Engineer: The target is a histidine kinase from unclassified Bacteroidota, possibly a single domain of it.

Target sequence: MGAGSPAEGDARLRERLSEVYHDLNNSLAVISGNAQLLAELARAEDLGPAFTDPLEDVEAARSDISDALERLDRLRAKTDRQESRPP

Starting binder: MSSEFERRFRIMKEALEEAIRELRELIEADPGLSEEVEYIIEKLESFEDLVEFLEKVYEFLRRLRQ

Structure prediction before any mutation:
């Protein structure tokens, strides 16, 4: 059970969240760009909204996830402070 | 071109799965965050479905252009 102090555990969680945040945002951006490209190709082939609607929803989904990740990061910072219980 | 796209899709899916795994580990380390993290995981799983759909659309378009 040689776990470090709560402060060390919190620093490690924050670092992991920051890494997830960066990696995920980068991956989502790449996916959204590819979806936009495919939507343009689908339009050129005159494919209907069953093809293009989900492709165009990708950017909205990326933005929603990015907003949720920012909120999670703020919530985690709050949780760190609550571990220190003032009398 | 087409081989590059297929590798890109696989890399994108692997990145999403890695992120989901990391987020699940975060819940285990800090259960107080579980509601927000589960929301993000649900969105990422839907996003994985979109990536699989992208791959199928790409293959369909590739066959049409031949």
């Amino acid at each position: 059970m040689g776990a470090g102090s709560p402060a060390e555990g919190d620093a490690r969680l924050r670092e992991r969240l920051s890494e997830v945040y960066h990696d995920l945002n980068n991956s989502l951006a790449v996916i959204s760009g590819n979806a936009q490209l495919l939507a343009e190709l689908a339009r050129a082939e005159d494919l209907g909204p069953a093809f293009t609607d989900p492709l165009e929803d990708v950017e909205a989904a990326r933005s929603d996830i990015s907003d949720a990740l920012e909120r999670l990061d703020r919530l985690r910072a709050k949780t760190d402070r609550q571990e220190s219980r003032p009398p | 071109m087409s081989s590059e796209f297929e590798r890109r899709f696989r890399i994108m899916k692997e990145a999403l799965e890695e992120a989901i795994r990391e987020l699940r580990e975060l819940i285990e380390a800090d259960p107080g965050l579980s509601e927000e993290v589960e929301y993000i995981i649900e969105k990422l799983e839907s996003f994985e479905d979109l990536v699989e759909f992208l791959e199928k659309v790409y293959e369909f378009l590739r066959r049409l252009r031949q």

Analyst: Every structure here, and the direction of every shift in binding, comes from computation and has not been checked by measurement.

Engineer: What does E22K do in the binder's first helix?

Analyst: It is predicted to be neutral, so the starting design remains the incumbent. Glu22 forms a salt bridge with the target's Arg16, while Lys22 forms one with the target's Asp23, and both rest against its Val20. With a partner of each charge within reach, one ion pair probably substitutes for the other.

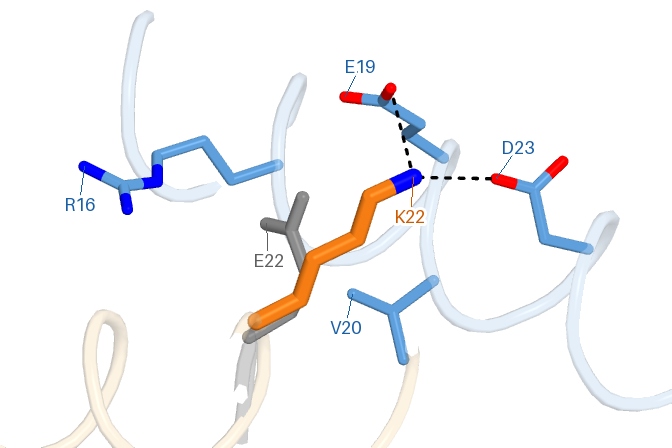
E22K with the old side chain in gray, the new one in orange, and target residues Arg16, Glu19, Val20 and Asp23 in blue. These views use one predicted model apiece and draw its polar contacts as dashes; the description keeps to bonds found in a majority of the models.

Engineer: And L61I, near the end of the second helix?

Analyst: Predicted binding is about the same, and the change is not kept. Ile61 retains leucine's contacts with the target's Leu41, Ala42 and Leu47, though not Glu45. The distant salt bridge from binder Glu22 also disappears. Swapping these similarly sized hydrophobic residues seems to matter little.

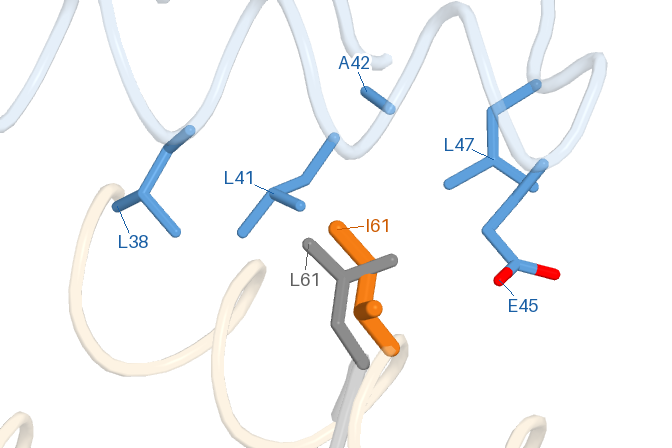
L61I beside target residues Leu38, Leu41, Ala42, Glu45 and Leu47.

Engineer: How do F5L, E25Q and Y39F fare together?

Analyst: They are predicted to weaken binding and are dropped. In the incumbent, Phe5 grazes the target's Leu37, Glu25 pairs with its Arg16, and Tyr39 lies against its Ala68. Glutamine cannot supply the charge for that pair, which may contribute, but the variant cannot be placed reliably on the target and no single change can be blamed.

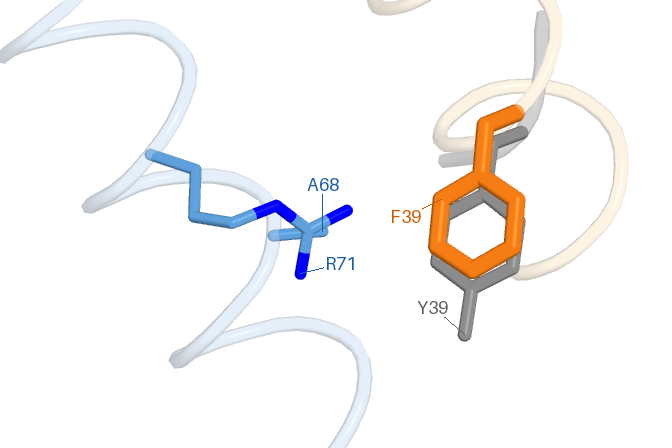
Y39F with the target's Ala68 and Arg71.

Engineer: What about A15G, L33I and L44G?

Analyst: That set is predicted to destabilize the complex, so the incumbent stays. Ala15 only brushes the target's Ser27, but Leu33, in the binder's loop, meets target Leu72 and Leu75, and Leu44 meets target Leu24 and Ile65. No dependable arrangement emerges for the variant. Glycine removes packing surface and tends to loosen helices, a plausible cost, though the three effects cannot be separated.

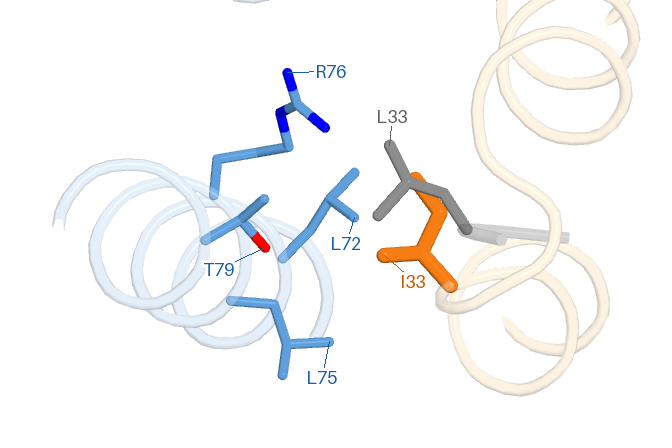
L33I among target residues Leu72, Leu75, Arg76 and Thr79.

Engineer: What happens with L54F in the second helix?

Analyst: The change is predicted to be deleterious and is set aside. Leu54 sits against the target's Ala35, Leu38 and Leu55, whereas Phe54 meets its Phe51, Pro54 and Val58, and the binder shifts. Binder Phe5 and Arg8 gain contacts, but Glu22 and Ala29 lose theirs farther along the first helix. The ring may be too bulky to sit where leucine does.

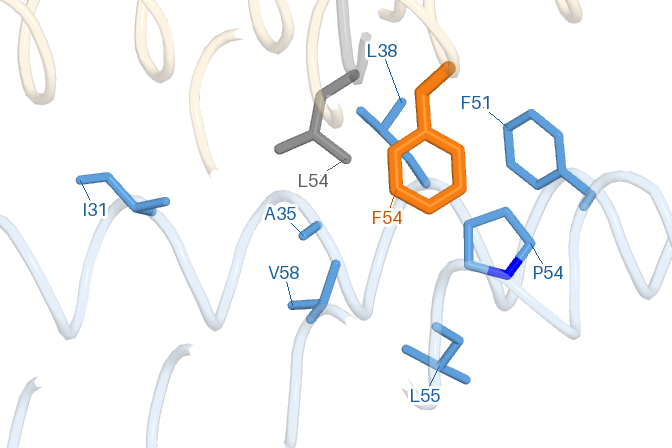
L54F with target residues including Ala35, Leu38, Phe51, Pro54, Leu55 and Val58.

Engineer: How does the first helix respond to A15Y?

Analyst: Binding is predicted to weaken, and Ala15 stays. Tyrosine makes fuller contact with the target's Ser27 than alanine does, while binder Phe47 loses touch with target Arg62. A large ring may hold the helices slightly apart, although the contacts do not establish that.

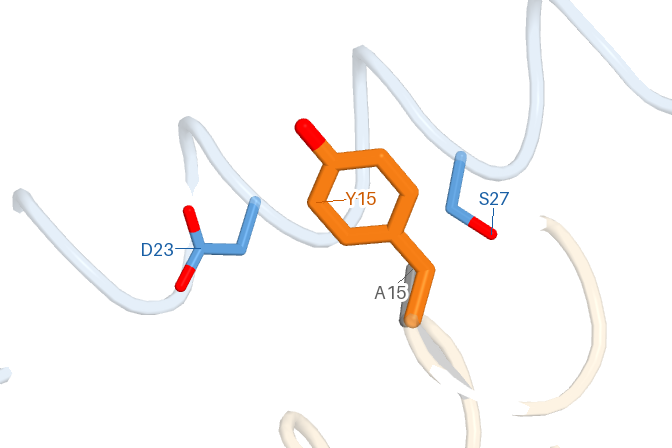
A15Y near the target's Asp23 and Ser27.

Engineer: And A15F, the same ring without the hydroxyl?

Analyst: It too is predicted to be deleterious and is discarded. Phe15 also presses against the target's Ser27. Binder Arg8 gains a hydrogen bond to target Asn34 and binder Lys43 a salt bridge to target Asp64, but the loop's Leu33 leaves target Leu72. Since both rings fare worse than alanine, bulk is a likelier problem than the hydroxyl.

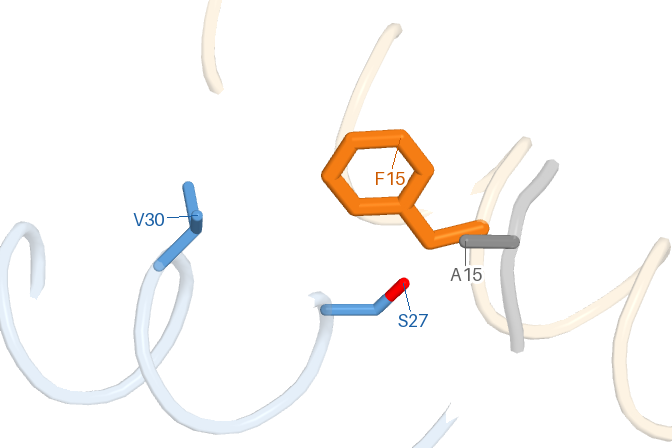
A15F near the target's Ser27 and Val30.

Engineer: What comes of A19S, L33Y and Y39E?

Analyst: Together they are predicted to strengthen binding, and this variant becomes the incumbent. Ser19 keeps alanine's contact with the target's Leu24. Tyr33 retains target Leu72 and Leu75, extends to Arg76 and hydrogen-bonds to Thr79. Glu39 trades contact with target Ala68 for a salt bridge to Arg71, which binder Glu36 relinquishes. Binder Lys43 also pairs with target Asp64. Both wider loop coverage and better charge pairing could help, but this variant cannot apportion the credit.

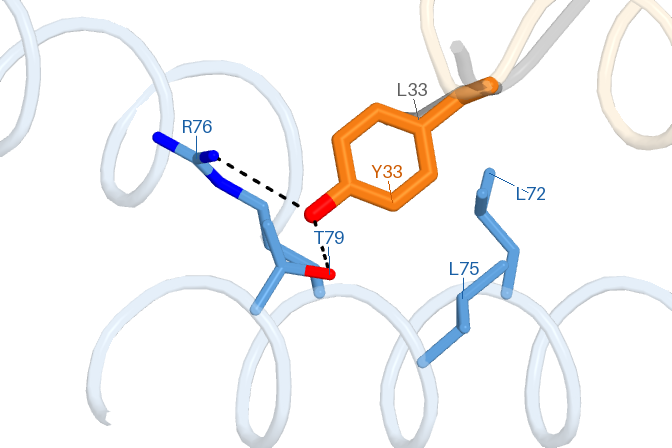
L33Y with target residues Leu72, Leu75, Arg76 and Thr79.

Engineer: Starting from that incumbent, what does L26K do?

Analyst: It is predicted to destabilize the complex severely and is not adopted. Leu26, in the first helix, nestles against the target's Leu13 and Leu17. Lysine still reaches them, but brings a positive charge to that nonpolar patch, close to the target's Arg16. Binder Glu25 loses its salt bridge to that arginine, and binder Leu16 and Ser19 lose packing. Repulsion and the cost of partly burying a charge are likely causes.

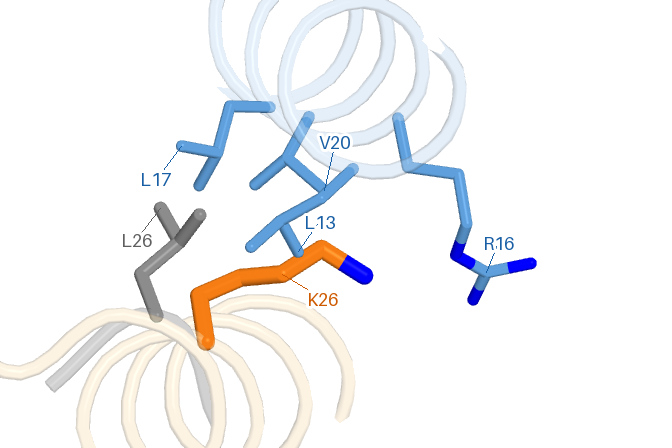
L26K among the target's Leu13, Arg16, Leu17 and Val20.

Engineer: What if Y33L returns the loop to leucine?

Analyst: The reversal is predicted to be neutral, and Tyr33 is retained. Leucine touches the target's Leu17 and Leu75, giving up tyrosine's contacts with Leu72, Arg76 and Thr79, hydrogen bond included. That suggests the earlier gain does not depend on tyrosine, leaving A19S, Y39E or both as the likelier source.

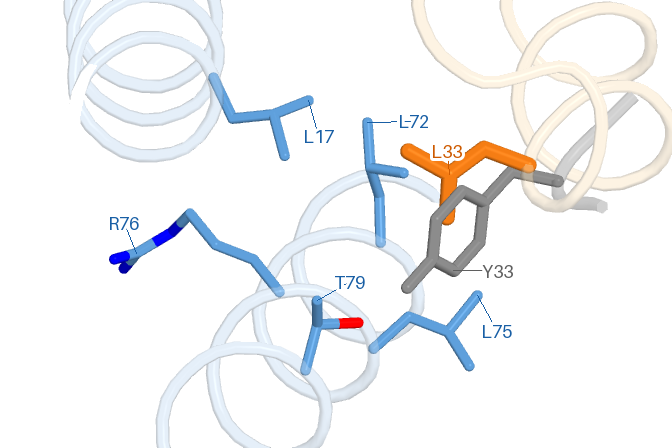
Y33L with target residues Leu17, Leu72, Leu75, Arg76 and Thr79.

Engineer: How about A15H, S19L and E39Y?

Analyst: The combination is predicted to weaken binding greatly, so the incumbent stands. Its structure is too uncertain to yield new contacts. It enlarges the small residues facing the target's Ser27 and Leu24, and removes the acid that pairs with target Arg71. Crowding would fit the other rings at binder position 15, but any of the changes could contribute.

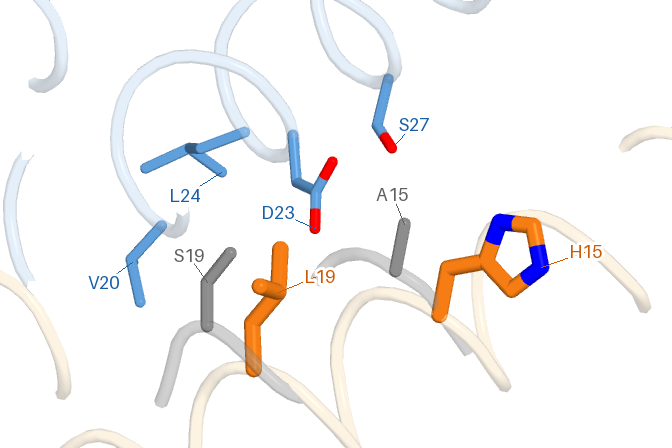
S19L and A15H opposite target residues Val20, Asp23, Leu24 and Ser27.

Engineer: Does Y33F make a difference?

Analyst: Binding is predicted to be essentially unchanged, and tyrosine stays. Phe33 still covers the target's Leu72, Leu75 and Arg76, but loses Thr79 and the hydrogen bond to it. With leucine, phenylalanine and tyrosine all comparable, hydrophobic contact near target Leu75 looks sufficient.

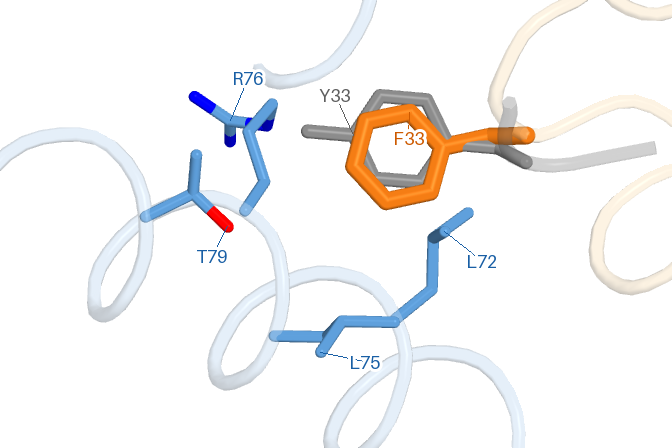
Y33F beside the target's Leu72, Leu75, Arg76 and Thr79.

Engineer: What does Y58R do in the second helix?

Analyst: It is predicted to be neutral and is not carried forward. Arginine lies against the target's Leu38 as tyrosine does, presumably using the nonpolar part of its long side chain, while binder Leu16 loses contact with target Ile31. The aromatic ring appears dispensable.

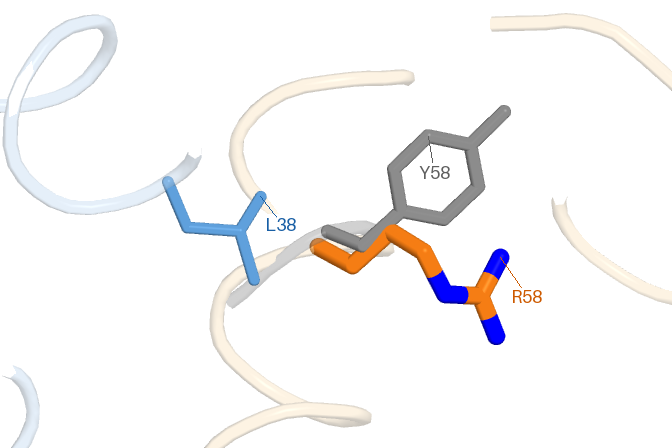
Y58R next to the target's Leu38.

Engineer: And S19A, L54A and F60V together?

Analyst: They are predicted to leave the complex about as stable, so the incumbent holds. Ala19 still meets the target's Leu24. Ala54 gives up leucine's packing against target Ala35, Leu38, Leu55 and Val58, only skimming Phe51, Pro54 and Leu55. Val60 has no consistent partner, whereas Phe60 touches target Leu47 and Phe51. Binder Leu61 picks up target Leu47, and binder Met12 loses target Val30. The contacts do not explain why shedding so much packing costs so little.

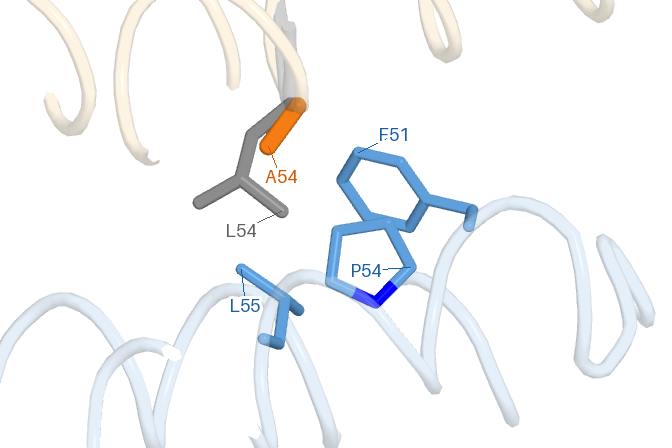
L54A with target residues Phe51, Pro54 and Leu55, the old binder superimposed on the new pose.

Engineer: What is the effect of Y58S?

Analyst: It is predicted to stabilize the complex and joins the incumbent. Serine hardly reaches the target's Leu38, but binder Val57 and Leu61 now settle against that residue, and binder Phe5 meets target Asn34. The hydrogen bond from binder Tyr33 to target Thr79 is lost. A short side chain may let its neighbors approach more closely, which would also explain why the long arginine brings no gain.

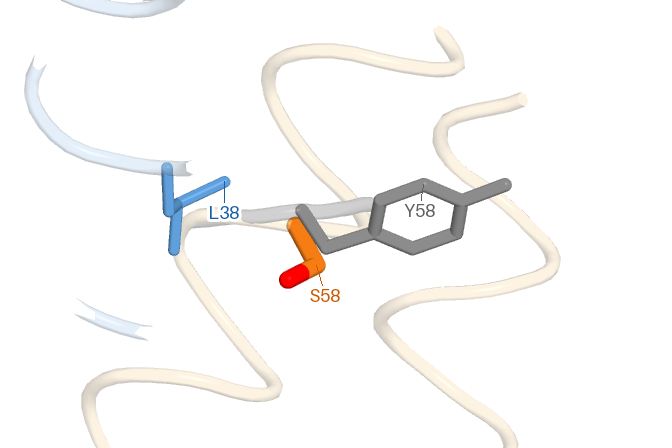
Y58S next to the target's Leu38.

Engineer: How do S19K, K43Y and L50N compare with that incumbent?

Analyst: They are predicted to be deleterious as a group, and none is kept. Lys19 stays against the target's Leu24 and adds a salt bridge to its Asp23, and binder Glu22 no longer sits near that like charge. Tyr43 preserves lysine's packing on target Asp64, Ile65 and Ala68 but cannot form its salt bridge to Asp64. Asn50 touches target Val58 but, unlike leucine, not Asp57. The lost ion pair and reduced hydrophobic surface may outweigh the new pair, or Lys19 may itself fit poorly.

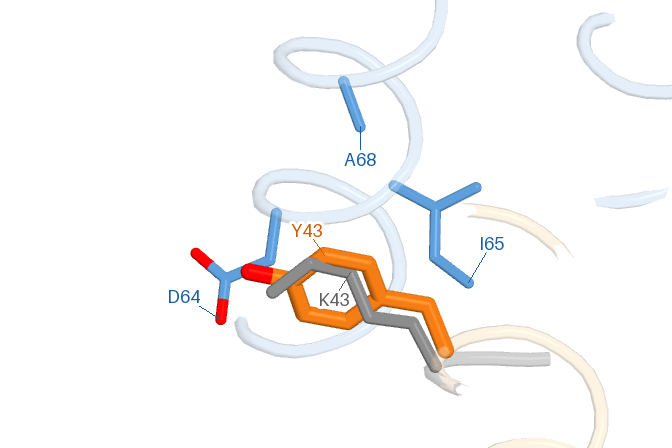
K43Y with target residues Asp64, Ile65 and Ala68.

Engineer: What does L61E do?

Analyst: It is predicted to strengthen binding and is taken into the incumbent. Leu61 contacts the target's Leu38, Leu41, Ala42, Glu45 and Leu47. Glu61 instead hydrogen-bonds to the backbone of Gly48 in the target's loop, and the binder shifts. Binder Phe5 moves from target Asn34 and Leu37 to Leu47 and Phe51, binder Glu4 reaches target Leu41, and binder Phe9 leaves target Asn34. The benefit may come from this repacking as much as from the hydrogen bond, which neither leucine's side chain nor isoleucine's can make.

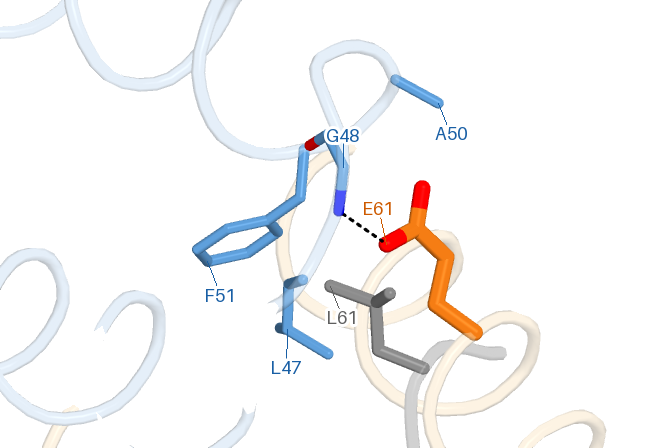
L61E with the target's Leu47, Gly48, Ala50 and Phe51, the old binder overlaid on the new pose.

Engineer: Which design comes out best overall?

Analyst: The one carrying A19S, L33Y, Y39E, Y58S and L61E. It is predicted to bind far more strongly than the starting design, with a confidently modelled interface.

Final binder: MSSEFERRFRIMKEALEESIRELRELIEADPGYSEEVEEIIEKLESFEDLVEFLEKVSEFERRLRQ

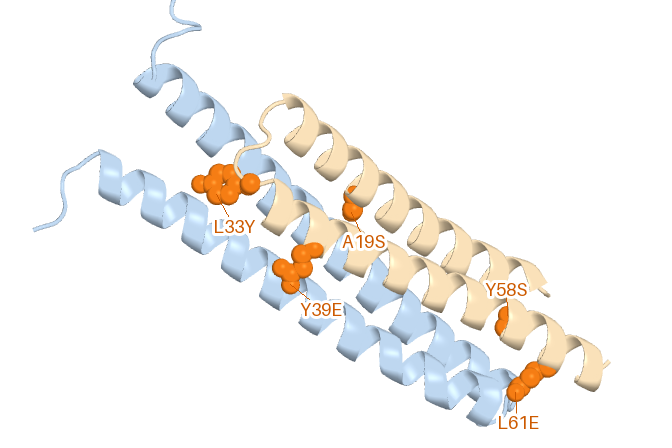
The whole final complex, with the target in pale blue, the binder in pale orange and the side chains that differ from the start as orange spheres.

Engineer: So what does this target want from a binder?

Analyst: The predictions favor a long hydrophobic face with charged partners along its edges. In the modelled complex, binder Phe5, Phe9 and Met12 cover the region around target Leu38, while binder Ile40, Leu44 and Phe47 line the target helix bearing Ile65 and Leu72. Most of these are never varied alone, so their importance is inferred from contacts. Leucine is strongly preferred over lysine at binder position 26, near target Arg16, and position 33 accepts leucine or an aromatic ring against target Leu75.

Small residues suit binder positions 15 and 58, and probably 19. Glutamate at binder position 61 is favored for reaching the backbone of the target's loop. Binder Glu39 and Lys43 complement target Arg71 and Asp64, though neither is tested alone, while binder position 22 tolerates either charge.

The predictions argue against rings at binder position 15, phenylalanine at 54, a positive charge at 26 and, less certainly, glycine in the contacting helices. Extra contact at one position does not ensure better predicted binding; what seems to count is whether a side chain lets the rest of both helices settle against the target.